Scientist: What surface of the target does this binder cover?

Colleague: A patch of strands and adjoining loops on a PilZ domain-containing protein, with both hydrophobic and polar side chains. The complexes are computer models, so every binding outcome drawn from them is a prediction, not a measurement.

Scientist: The target sequence is: MHIGQDTQQRDDRRAHRKSVESTEPVINVITGLSMGHIGNMSRTGVMLIGATRPDSNAIYQIILPLPLKNGTTLNIEVGVQEQWHDQAASTDQYWVGYRIVAISDEDHARLQNWLELPE

The 64-residue minibinder starts as: PEEFKSLPKEEQAKLIQELINKVKDEEIKIKFAKIVLEVRKKPPKTISAEEVLEVVERFLKLVQ

This is the structural model for those sequences.
């Protein structure tokens, strides 16, 4: 955990990461192409798992399919920036950490509510 | 320019994605992400031809 003063307080909430077992694709809104699927989410970030290696610090607009217990999907749209990536031990998969840099007020509220739901 | 507008939407979208990812100014990158959210109408899931042109117009004003 890398800590600045104000970010440490928010990092406790960000460190609350919710695992996502759905394999529904995360779609790049601009290109229409899949960027993989969600590994986990927090209030401020998302980790994607996929075959696509992003450019460093790249900006993408994506639709995140958040699964609900009733079997439906809550779709939110976010702008994200690549923070880190790693090649998984499986060699053709990348784990990519993105920071959320743009989100509508409506989708921000939906994300916060979804994060509060029991797993 | 007018040459850009004659391209298919898919090519326009690819070029814009590539362009923003070559920009080094972090403030401009973040403002671009906000522009896309402001222009986008959620359905359909993929950016429309009209939305691409609007994003391009706003982005060009941003970088001037």
């Amino acid at each position: 955990m890398h800590i600045g003063q104000d970010t440490q307080q928010r990092d406790d909430r960000r460190a609350h990461r919710k695992s996502v077992e759905s394999t529904e694709p995360v779609i790049n809104v601009i290109t229409g192409l899949s960027m993989g699927h969600i590994g986990n989410m927090s209030r401020t970030g998302v980790m994607l798992i996929g075959a696509t290696r992003p450019d460093s610090n790249a900006i993408y607009q994506i639709i995140l399919p958040l699964p609900l217990k009733n079997g439906t999907t809550l779709n939110i749209e976010v702008g994200v920036q690549e923070q880190w990536h790693d090649q998984a031990a499986s060699t053709d998969q990348y784990w990519v950490g993105y920071r959320i840099v743009a989100i509508s007020d409506e989708d921000h509220a939906r994300l916060q509510n979804w994060l509060e739901l029991p797993e | 320019p007018e040459e850009f507008k004659s391209l298919p939407k898919e090519e326009q979208a690819k070029l814009i994605q590539e362009l923003i990812n070559k920009v080094k100014d972090e403030e401009i990158k973040i403002k671009f992400a906000k522009i896309v959210l402001e222009v986008r109408k959620k359905p359909p899931k993929t950016i429309s031809a009209e939305e691409v042109l609007e994003v391009v117009e706003r982005f060009l004003k941003l970088v001037q």

With that as the baseline, what does Asn21 to Trp do in the binder's second helix?

Colleague: The modelled interaction gets much weaker. Asn21 touches target Ala58 and hydrogen-bonds to the backbone of target Ile59. Trp rests against target Asp55 and Ala58 but loses that bond, and binder Gln17 loses its bond to target Asn28. The bulky ring probably disturbs the helix's fit.

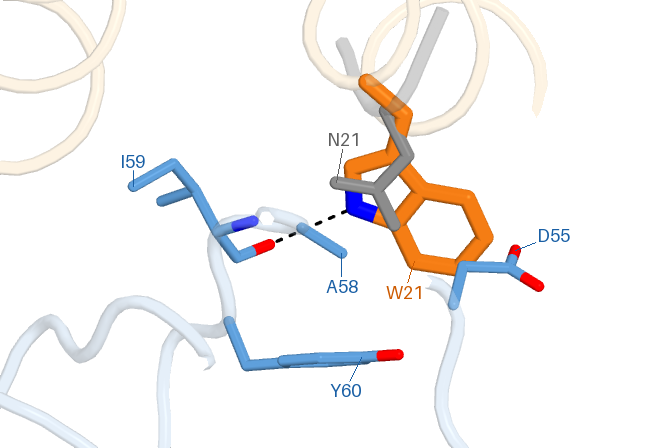
Binder Asn21 to Trp, with the old side chain gray, the new one orange, and target Asp55, Ala58, Ile59 and Tyr60 blue. Only one of the repeated predictions is pictured each time, with dashes for its possible hydrogen bonds; the text goes by what most predictions agree on, which may be fewer bonds.

Scientist: And Glu26 to Asp, in the third helix?

Colleague: Predicted strength is essentially unchanged, so the baseline stays. Both acids hydrogen-bond to target Gln81, suggesting that either length can reach it.

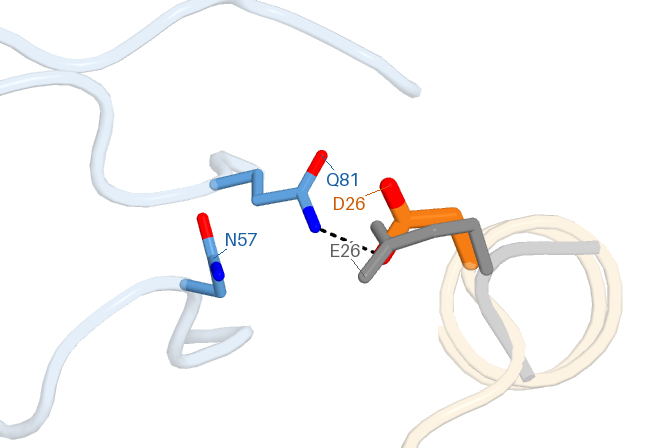
Glu26 to Asp, with target Asn57 and Gln81.

Scientist: What about Phe32 to Met in that helix, with Lys42 to Phe and Lys45 to Ile in the following loop?

Colleague: Together they weaken the modelled interaction. Phe32 and Lys45 lie against target Ile30 and Ile63 respectively, and Lys42 forms a salt bridge with target Asp107. None of the replacements holds a lasting contact, which apparently outweighs removing a positive charge near target Arg110.

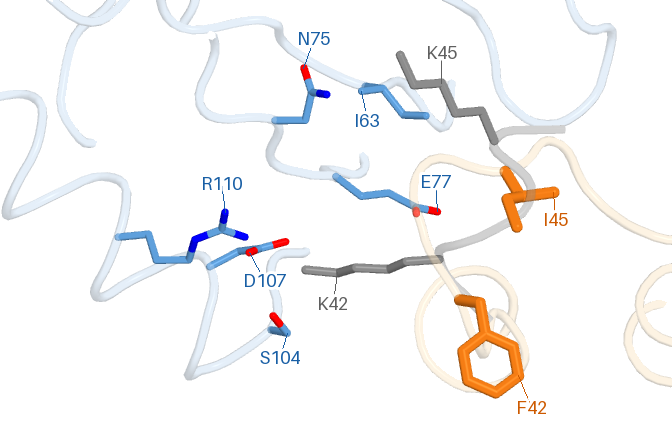
Lys45 to Ile and Lys42 to Phe, with target Ile63, Asp107 and Arg110.

Scientist: How does Arg40 to Lys fare, in the same loop?

Colleague: The modelled interaction gets stronger, and this becomes the baseline. Both side chains touch target Val29 and pair their positive charge with target Glu77, so the contacts don't explain the gain.

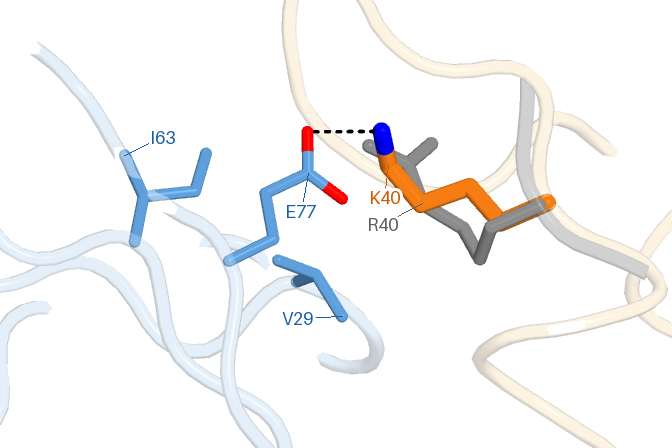
Arg40 to Lys, with target Val29, Ile63 and Glu77.

Scientist: What follows from binder Ile30 to Gln, in the third helix?

Colleague: A weaker modelled interaction. Either residue sits against target Val101. A polar amide may be a poorer partner for valine when it gains no hydrogen bond in return.

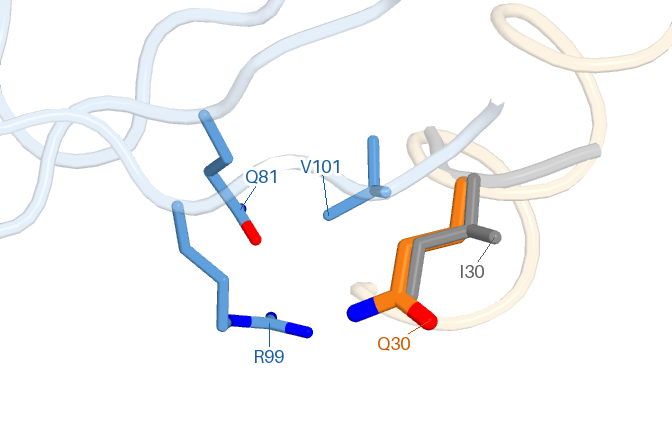
Binder Ile30 to Gln, with target Gln81, Arg99 and Val101.

Scientist: Suppose a trial combines Lys9 to Met and Asn21 to Lys in the second helix with Pro43 to Arg in the loop?

Colleague: The predicted interaction weakens. Lys21 gains a salt bridge to target Asp55 but gives up the bond to target Ile59's backbone, and binder Gln17 loses its hydrogen bonds too. Met9 and Arg43 find no stable partner. The new charge pair seems a poor trade, though no edit is isolated.

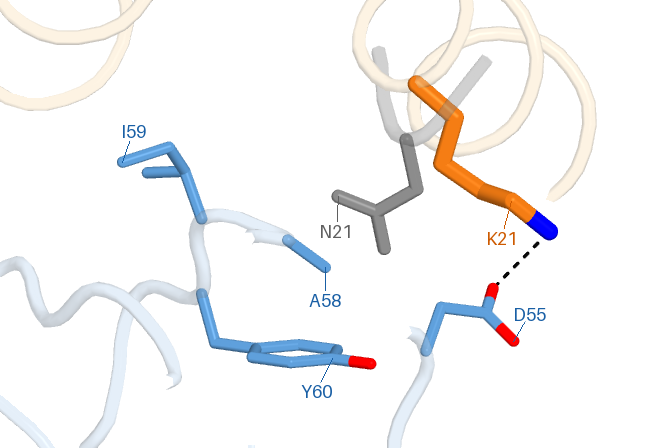
Asn21 to Lys, with target Asp55, Ala58 and Ile59.

Scientist: And Ile20 to Trp in the second helix, Leu37 to Ile in the third, and Lys42 to His?

Colleague: That modelled interaction is far weaker. Trp20 spreads across target Ile59, Tyr60 and Gln61, where Ile only grazes Ile59, but binder Asn21 loses its contacts, perhaps through crowding. His42 drops the salt bridge to target Asp107. Ile37 keeps target Ala102 and Ile103 and adds Ser104. Extra packing need not make up for lost polar bonds.

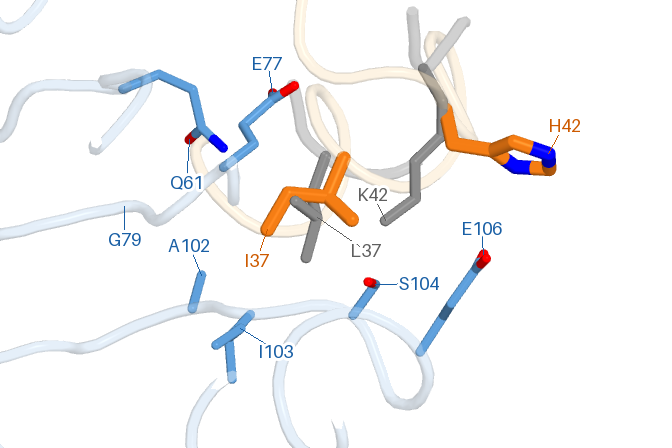
Leu37 to Ile and Lys42 to His, with target Ala102, Ile103, Ser104 and Glu106.

Scientist: What does Gln17 to Gly do, in the second helix?

Colleague: It weakens the modelled interaction. Gln17 hydrogen-bonds to the target's Asn28 and Ile59 backbone, and touches its Thr31 and Tyr60. Glycine has no side chain to do this, and may also loosen the helix.

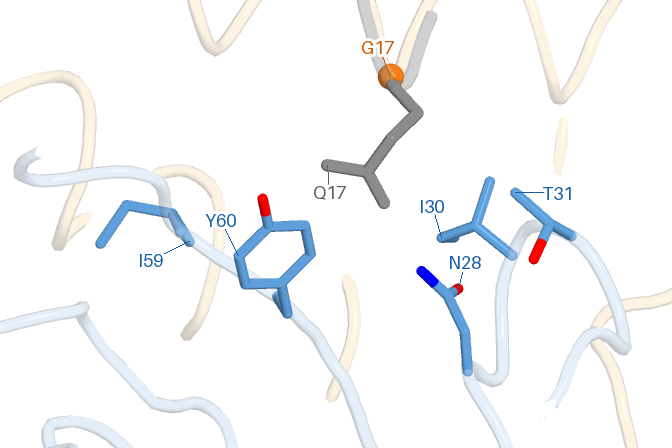
Gln17 to Gly, with target Asn28, Thr31, Ile59 and Tyr60.

Scientist: How about Ile16 to Phe in that helix, with Thr46 to Gly and Ile47 to Leu in the loop?

Colleague: The predicted interaction gets much weaker. The contacts hardly explain it: Phe16 still skims target Ile30, and Leu47 keeps the backbone bond to target Val29 and the packing against target Val29 and Ile30. Position 46 makes only light contact either way, though glycine might leave the loop too flexible.

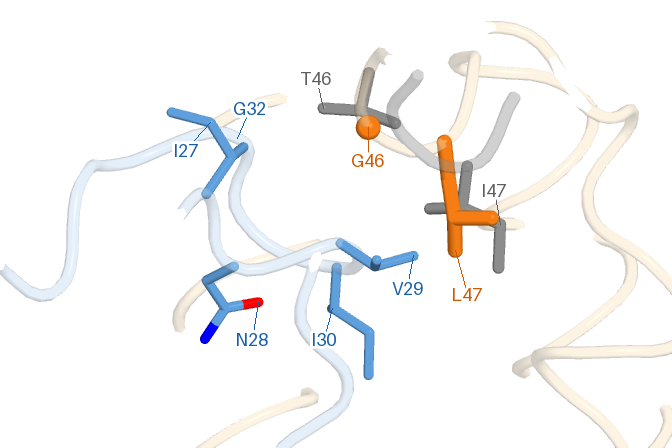
Ile47 to Leu and Thr46 to Gly, with target Val29, Ile30 and Gly32.

Scientist: And Lys45 to Gln and Thr46 to Leu, with Val52 to Leu in the fourth helix?

Colleague: The modelled interaction strengthens, and all three join the baseline. Leu46 settles against target Val29 and Gly32, which Thr only brushes. Gln45 stays peripheral, and Leu52 just reaches target Ile30. Better hydrophobic cover of this target loop is a plausible reason, but the gain belongs to the set.

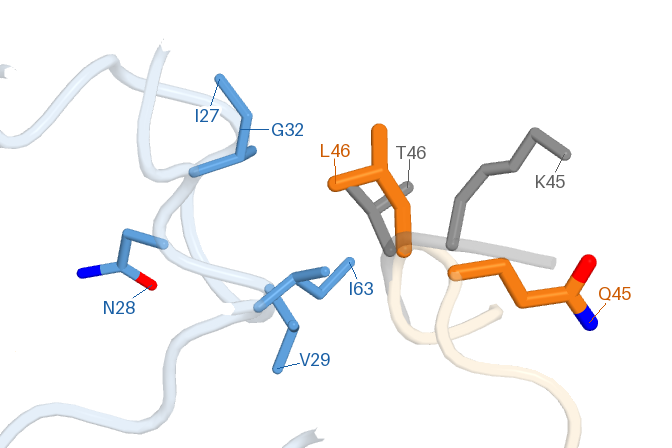
Thr46 to Leu and Lys45 to Gln, with target Val29, Gly32 and Ile63.

Scientist: What happens with Lys29 to Arg, in the third helix?

Colleague: The interaction is predicted to weaken. Both residues bond to the backbone of target Asn57 and lie along target Ile59, and binder Glu26 even gains a salt bridge to target Arg99. The contacts leave this loss unexplained.

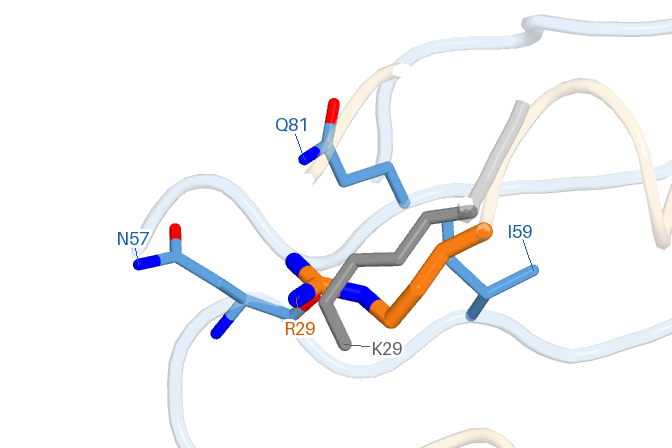
Lys29 to Arg, with target Asn57, Ile59 and Gln81.

Scientist: And Asn21 to Glu?

Colleague: The modelled interaction comes out weaker. Glu loses the hold on target Ala58 and Ile59, while binder Gln17 again loses target Asn28. Trp, Lys and Glu all forfeit Asn21's backbone bond, suggesting that a short, neutral amide suits this spot.

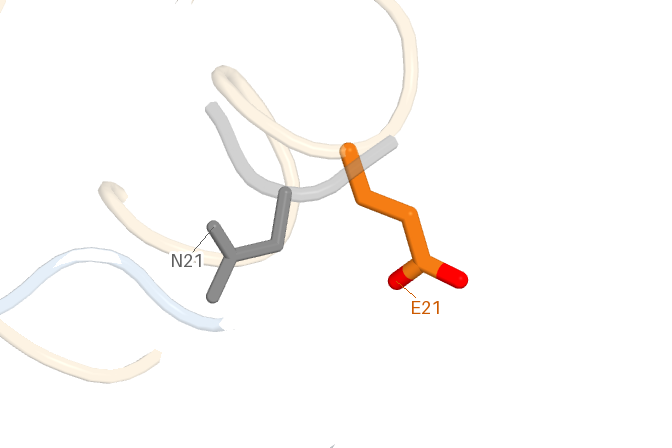
Asn21 to Glu, with the old binder laid onto the new pose.

Scientist: What about Lys29 to Met, Phe32 to Tyr and Ala33 to Ile, all in the third helix?

Colleague: They make the modelled interaction far weaker. Met29 still touches target Ile59 but cannot replace lysine's bond to target Asn57. The ring at 32 shifts from target Ile30 to Ile59, and Ile33 presses on target Ile59, Gly79 and Ala102, which Ala scarcely meets. Binder Asn21 and Glu26 lose their bonds to target Ile59 and Gln81, so added bulk may displace the helices.

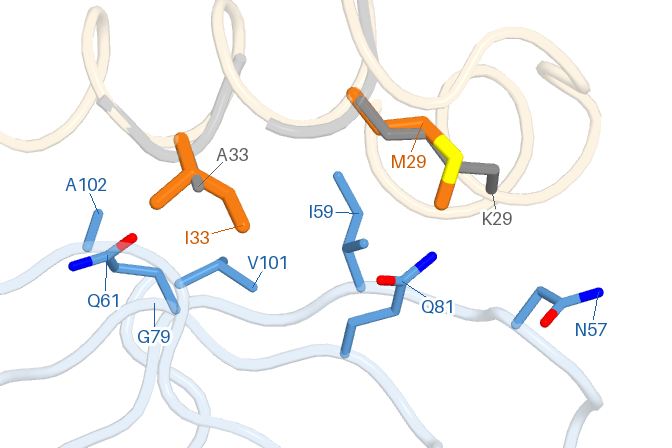
Ala33 to Ile and Lys29 to Met, with target Asn57, Ile59, Gly79 and Ala102.

Scientist: How does the binder fare with Ile20 to Val, Ile30 to Gln and, in the loop, Pro44 to Gly?

Colleague: The modelled interaction gets stronger, making this the baseline. Val20, like Ile, only grazes target Ile59. Gln30 keeps target Val101 and now hydrogen-bonds to target Gln81. Gly44 exchanges proline's contacts with target Ile63 and Asn75 for a backbone bond to target Glu77. Gln30 alone weakens the predicted interaction, so either its setting matters or the other edits outweigh it.

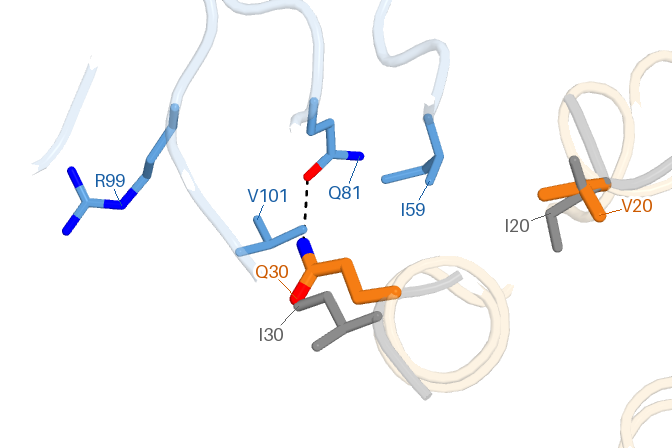
Binder Ile30 to Gln and Ile20 to Val, with target Ile59, Gln81 and Val101.

Scientist: And Glu26 to Met, Ala33 to Arg and Val36 to Pro, in the third helix?

Colleague: Much weaker, in the prediction, with no reliable placement of the binder from which to read contacts. In the baseline, Glu26 bonds to target Gln81 and Val36 meets target Ile30 and Gln61. Proline could disrupt the helix, and arginine may not fit alanine's space.

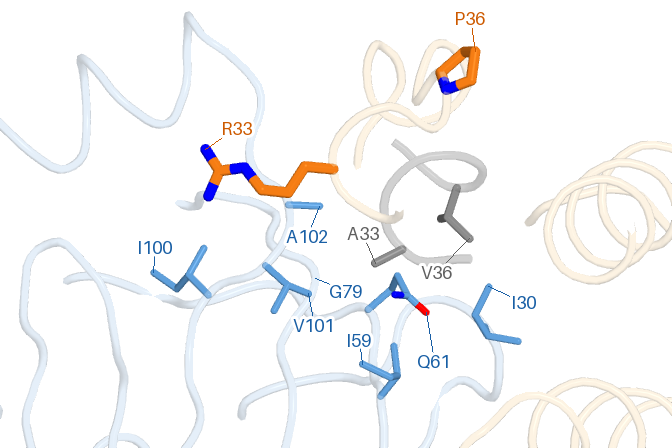
Ala33 to Arg and Val36 to Pro, laid onto the earlier pose, with target Ile30, Ile59, Gln61 and Gly79.

Scientist: What about Glu26 to Lys, Val36 to Pro and Leu52 to Val?

Colleague: The modelled interaction weakens sharply, and the binder's position is again uncertain. The edits reverse the charge beside target Gln81 and shorten a side chain near target Ile30. Pro36 is common to both trials, making it a suspect, but it never appears alone.

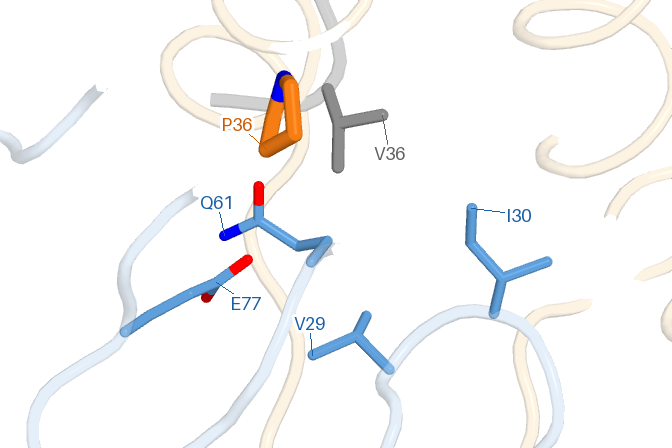
Val36 to Pro, with target Val29, Ile30, Gln61 and Glu77.

Scientist: Which design is best overall?

Colleague: The one carrying Val20, Gln30, Lys40, Gly44, Gln45, Leu46 and Leu52. Its interface is confidently modelled, and its predicted interaction is far stronger than the starting design's. Its sequence is: PEEFKSLPKEEQAKLIQELVNKVKDEEIKQKFAKIVLEVKKKPGQLISAEELLEVVERFLKLVQ

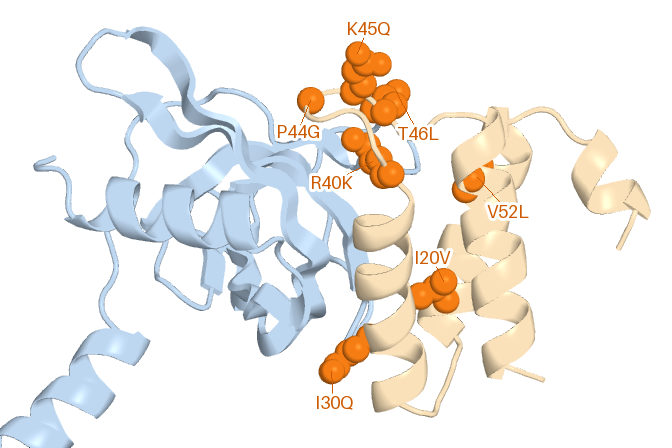
The final complex, with the target pale blue, the binder pale orange, and side chains that differ from the start as orange spheres.

Scientist: So what does this target want from a binder?

Colleague: The predictions favor well-placed polar groups: amides at binder 17 and 21 for target Ile59's backbone, lysine at 29 for target Asn57's backbone, an acid at 26 for target Gln81, and lysine at 40 for target Glu77. Binder Gln30 and Gly44 add hydrogen bonds, but their support comes only from the combination with Val20.

They also favor hydrophobic cover, with binder Ala13, Val36, Leu46 and Ile47 over the target loop from Val29 to Gly32, Phe32 against target Gln61, and Leu37 against target Ala102 and Ile103. They argue against replacing Gln17 or Asn21 and, on the less certain evidence of combined edits, against bulk at 20 or 33, proline at 36, and removing Lys42.